# Mutations in a minibinder against a DsrE/DsrF-like protein

The target was a DsrE/DsrF-like family protein from Thermodesulfobacteriales.

Target sequence: MALKLLLHVPDAARYKVALNMGINFLKTRKEGETLTARVLVNAQGITVLLEDDSQADEKRKLFMELGGEIYFCENAMKAFDVPKEKVPAGCFTVPAGIRALVEWQEEGFRYVRA

Starting binder sequence: MSASERDEYYEEIMKMIFVEALGAHGMKYTPERWELAQQDPEVQRAFEKLRRTGSMEAFFELMAAMDRFVKRLKAAQ

The predicted pose of the binder on its target:
């Protein structure tokens, strides 16, 4: 069985909750299952990249260690003056987060607004 | 979903579309620009259609309206 989770973070206040949801989801992996989890941060949620939040950093690292992927919207970064250097190592960007949200759902990701 | 929650949901979609359009044109987000976007007649019409129908057609119409608005905003600088 393959399950694909897409966690959408358009609001910075929900970033840590999204990471917790992703962590909890990936920890449910049963023998023979493939679990995929993507976090997509866009809109004003992009401002998490400007925050000093050690809890978010810890959750991000754990989520990634479990195989989770985190994507930041480049258009949002431009709109909010977030330089690409602020993207943590091992995380990704997409040119247009809104397009990624549509495309990944067409690929079978189940959408959850964190 | 309550009526208030539905309004918040569609407003969040509109703001997301606005931020995408700004970034695509190298423009910065400000609360003042957001207020202007919400008052633009073409953006308003597309948004109301999206609220009413929830359709992908209306969603893409709002994206197009917002792109045109941001282009006009950029040209006025």

All structures and effects on binding described here were computed, and none was measured.

## Binder helix 1 opposite target R113

The first binder mutation, M16E in helix 1, was predicted to be very harmful. Methionine had rested against target N42 and I98, whereas glutamate lay against target P10 and A43 and formed a salt bridge with target R113. Binder K15 gained a hydrogen bond to target Q44, but binder E12 lost contact with target P10. Because E12 already paired with that same arginine, a second carboxylate one helical turn away may have crowded the site with negative charge. The starting design remained the incumbent.

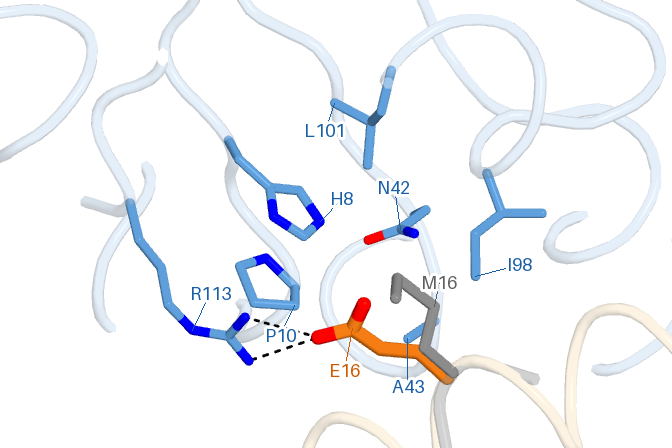
M16E near target P10, N42, A43, I98 and R113, with the old side chain in gray, the new one in orange and target residues in blue. In every panel, a dashed line is a polar contact in that particular model; only those that persist from model to model count as bonds in the text.

Predicted affinity increased with E12Q, K15F, F18H and F60Y together, and this variant became the incumbent. Binder Q12 kept the contact with target P10 and replaced the salt bridge to target R113 with a hydrogen bond, while binder Y9 gained contact with the arginine. Where K15 had met only target Q44, F15 also reached the nonpolar target residues A43 and F80. Binder position 18 made no stable contact before or after, and Y60 only grazed target V102. No single mutation could be credited.

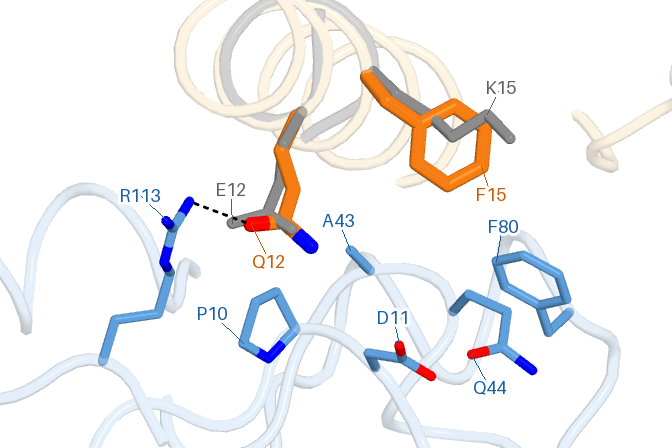
E12Q and K15F beside target P10, A43, Q44, F80 and R113.

On this background, M16E was predicted to be helpful and was carried forward. Methionine's contacts with target H8 and I98 gave way to packing against target P10 and A43 and a salt bridge with target R113, while binder F15 loosened its contact with target Q44. Glutamate had the same partners as in the first variant, so the reversal pointed to its surroundings. Plausibly, a neutral Q12 let E16 pair with the arginine without a competing acid, although the other background mutations may have contributed.

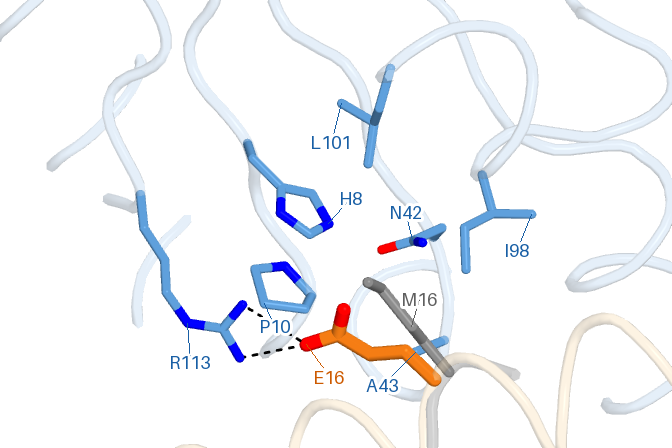
M16E in the Q12 background, with target H8, P10, A43, I98 and R113.

## The binder's loop and helical faces

K28E, in the loop after helix 1, sharply decreased predicted affinity. Lysine had formed a salt bridge with target D81, and glutamate instead placed a negative charge beside that aspartate. Contacts of binder Y9 with target R113 and binder M63 with target I98 were also lost. Turning attraction into repulsion was the likeliest cause.

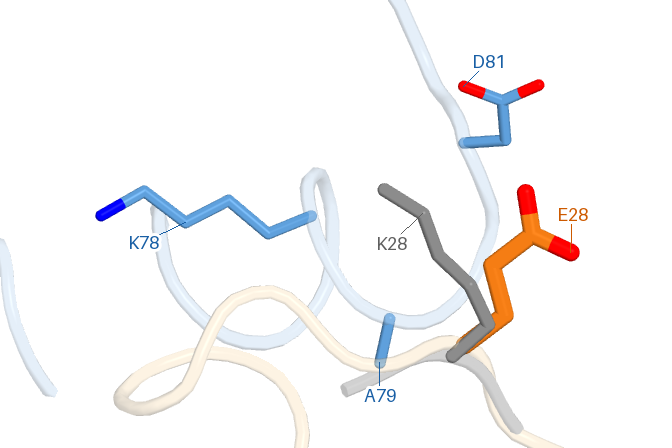
K28E next to target K78, A79 and D81.

The helix 4 mutation Y60R was predicted to be harmful and was not kept. Tyrosine had brushed target V102, while arginine found no lasting partner. Losing that nonpolar contact may have mattered, but so faint an interaction offered only a partial explanation.

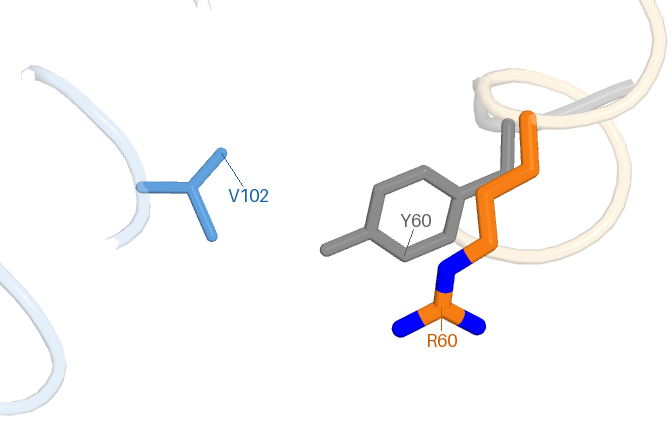
Y60R and target V102.

A large decrease in predicted affinity followed E16F. Phenylalanine lay against target H8 and I98, as methionine had, and gave up glutamate's contacts with target P10, A43 and R113. With Q12 present, the salt bridge at position 16 appeared to be worth more than hydrophobic packing.

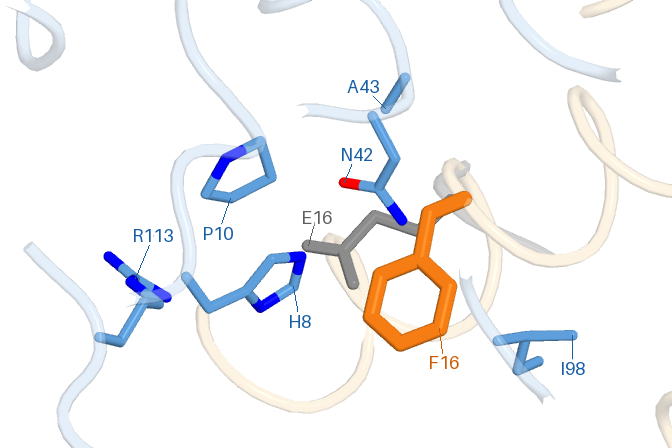
E16F among target H8, P10, A43, I98 and R113.

## Binder helix 1 around target N75

G23N was predicted to be strongly harmful. Glycine had lain just within reach of target N75, K78 and A79, and the variant could not be placed reliably on the target. Having no side chain, glycine probably allowed a close approach to this target helix that asparagine obstructed.

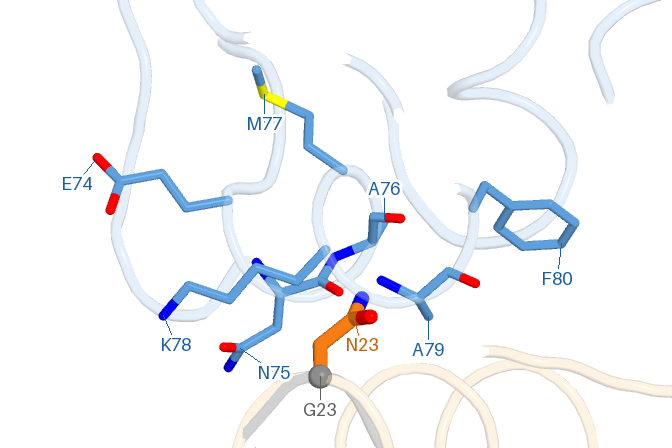
G23N laid onto the incumbent's pose, with target N75, A76, K78 and A79.

Combining F15L, E20D, A24D and F59Y greatly decreased predicted affinity. Binder E20 had packed against target N75, A96 and I98, and formed hydrogen bonds to target N75 and the backbone of target G97 and I98. Aspartate, a methylene shorter, kept the N75 bond and the I98 packing but lost the bonds to the backbone. Binder L15 rested on target Q44, D24 retained its backbone hydrogen bond to target N75, and Y59 only skimmed target I98, against which F59 had packed. The shorter reach at position 20 was a plausible cause but was not isolated.

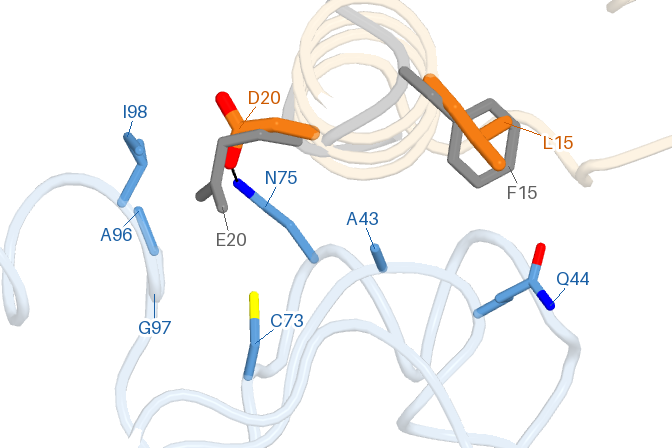
E20D and F15L with target A43, Q44, N75, A96, G97 and I98.

The variant carrying E20D, G23A, K28E and T30S was predicted to be very harmful. It had no dependable binding pose, so its new contacts were unknown. K28E had been costly alone, and shortening E20 or adding a methyl group at G23 may have compounded the damage. Binder T30 had made no stable target contact.

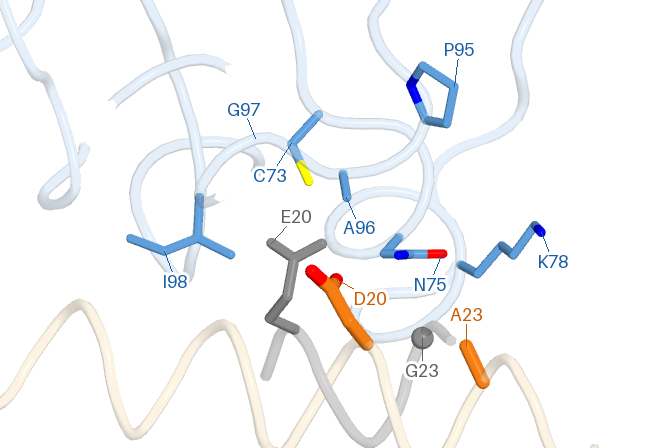
E20D and G23A near target N75, K78, G97 and I98.

Predicted affinity also decreased steeply with E20V, G23T, A24L and Y60V, and the binder's placement was uncertain. Valine's side chain could not supply the hydrogen bonds of E20, and threonine added a branched group where G23 had approached the target. Either could have contributed, as could the other mutations.

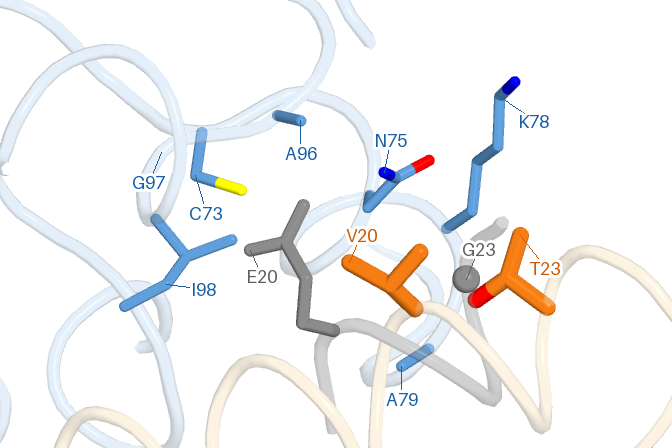
E20V and G23T near target N75, K78, A79, G97 and I98.

## The binder's outer surface and the patch at target I98

E11R, in helix 1, was predicted to be helpful, and this variant became the incumbent. Neither side chain made a stable target contact, so the contacts did not explain the gain. A change in the binder's overall charge or in interactions along its own helix was one possibility.

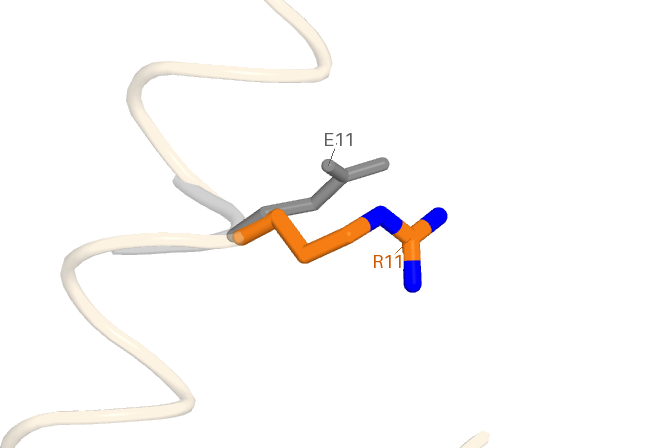
E11R, with no target residue close enough to be drawn.

With E20Q, predicted affinity decreased greatly. Glutamine kept the hydrogen bond to target N75 and packed against target N75 and I98, but lost contact with target A96 and the bonds to the backbone of target G97 and I98. These last residues lay at the start of a helix, where exposed backbone NH groups commonly favor a carboxylate. Since glutamine nearly matches glutamate in size, this single mutation suggested that the site depended on charge and the ability to accept hydrogen bonds.

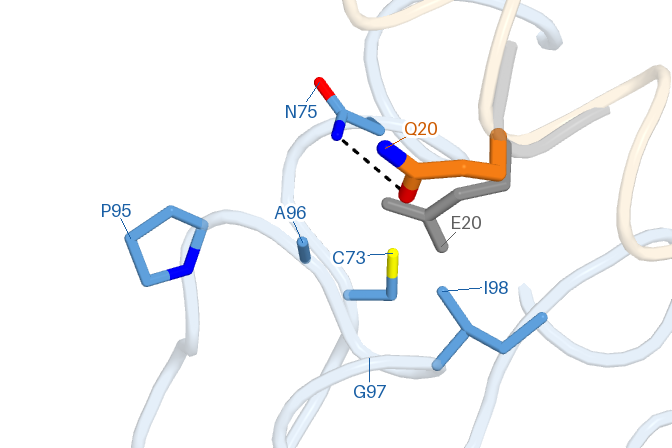
E20Q beside target N75, A96, G97 and I98.

R51K, in helix 3, was predicted to be harmless but offered no gain, and the incumbent stood. The mutation preserved a positive charge at a position where neither residue engaged the target steadily.

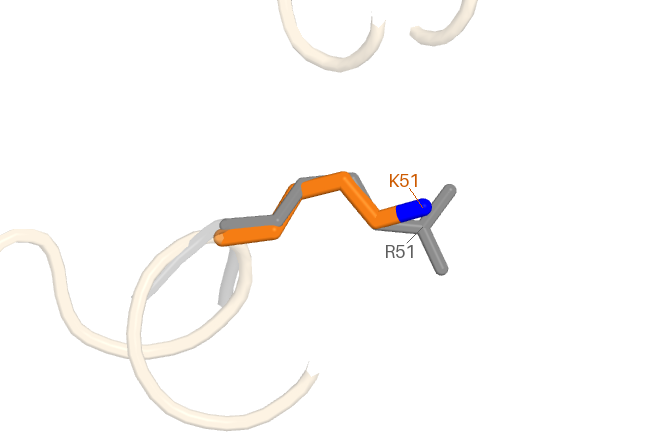
R51K, with no target residue near enough to show.

Predicted affinity was essentially unchanged by M63I in helix 4, and methionine was retained. Isoleucine packed against target I98, which methionine had only grazed, but the closer contact brought no evident benefit.

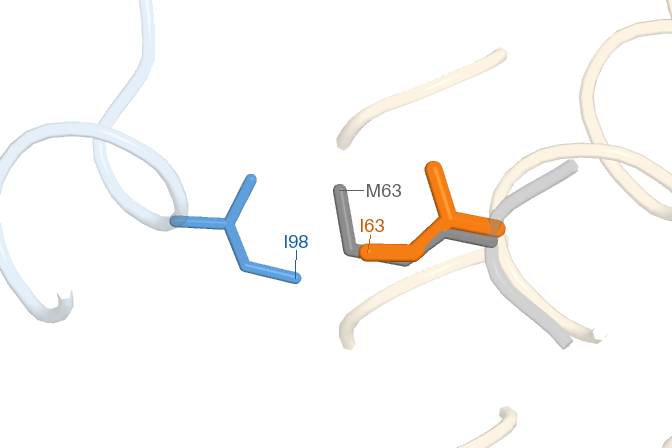
M63I and target I98.

## Binder helices 1 and 4 together

E16R, L22F, A24I and F59V were jointly predicted to be very harmful. No reliable complex emerged. Arginine would have put a positive charge where E16 had paired with target R113, and valine would have offered target I98 less surface than F59. The other mutations added bulk near target A79 and N75, and the effects could not be separated.

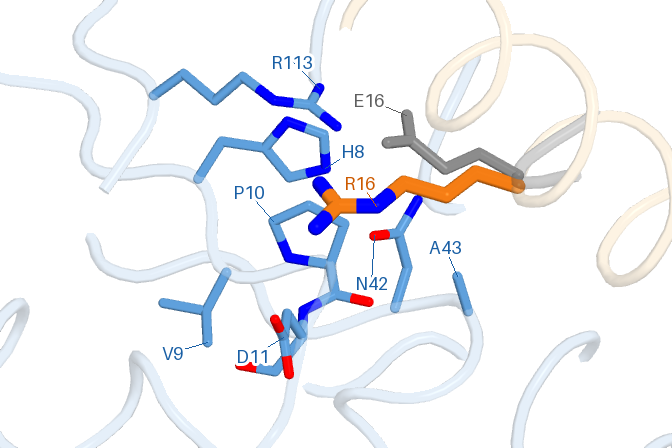
E16R laid onto the incumbent's pose, with target H8, P10, A43 and R113.

The combination of E16I, E20N, G23T and A24Y produced a large decrease in predicted affinity, again without a trustworthy pose. It removed the carboxylates that had engaged target R113 and the backbone of target G97 and I98, and enlarged the small residues facing target N75. Any of these changes might have disrupted the interface.

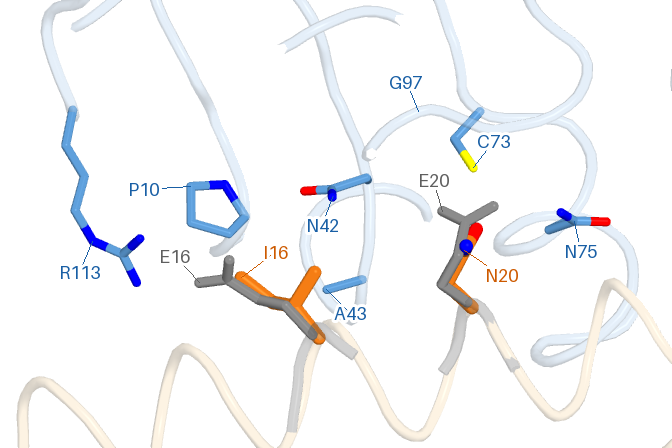
E20N and E16I laid onto the incumbent's pose, with target P10, A43, N75, G97 and R113.

A variant with V19M, G23T, F59Y and Y60F was predicted to be strongly harmful, and its position on the target was unresolved. Binder V19 had fitted against target A43, A76 and F80, where a longer methionine may have been hard to accommodate. Every variant that replaced G23 had lacked a reliable pose, making G23T a suspect, though only G23N was tested alone.

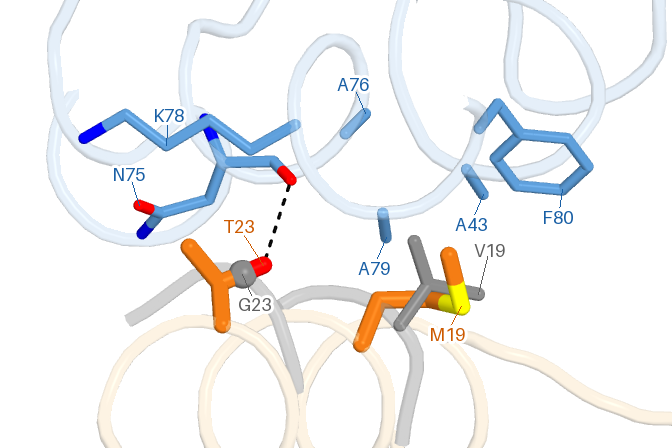
V19M and G23T with target A43, N75, A76, A79 and F80.

## The interface as a whole

The best design was the incumbent established by E11R, which also carried E12Q, K15F, M16E, F18H and F60Y. Its predicted affinity was far higher than that of the starting design, and its interface was modelled with confidence.

Final binder sequence: MSASERDEYYRQIMFEIHVEALGAHGMKYTPERWELAQQDPEVQRAFEKLRRTGSMEAFYELMAAMDRFVKRLKAAQ

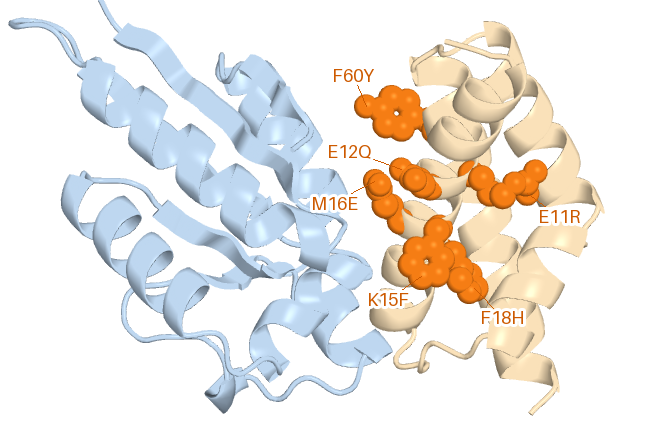
The whole final complex, with the target in pale blue, the binder in pale orange and side chains that differ from the start as orange spheres.

The predictions favored a binder helix presenting glutamate at position 20 to target N75 and the backbone of target G97 and I98, with glycine at position 23. They favored glutamate at position 16 opposite target R113, but only in the background that included a neutral Q12, and lysine at loop position 28 opposite target D81.

Nonpolar packing surrounded these polar contacts in the model: binder F15 met target A43, V19 met target A43, A76 and F80, Y29 met target A79 and F80, and I17 and F59 met target I98. The backbones of binder A24 and Y29 formed hydrogen bonds to target N75 and A79, respectively. Binder R11 and Y60 were preferred for less clear reasons, while positions 51 and 63 tolerated conservative mutations.

On the binder, the predictions argued against neutralizing E20, and probably against shortening it. They also disfavored added bulk at position 23, an acid at position 28, a hydrophobic residue at position 16 once Q12 was present and, by inference, acids at both 12 and 16.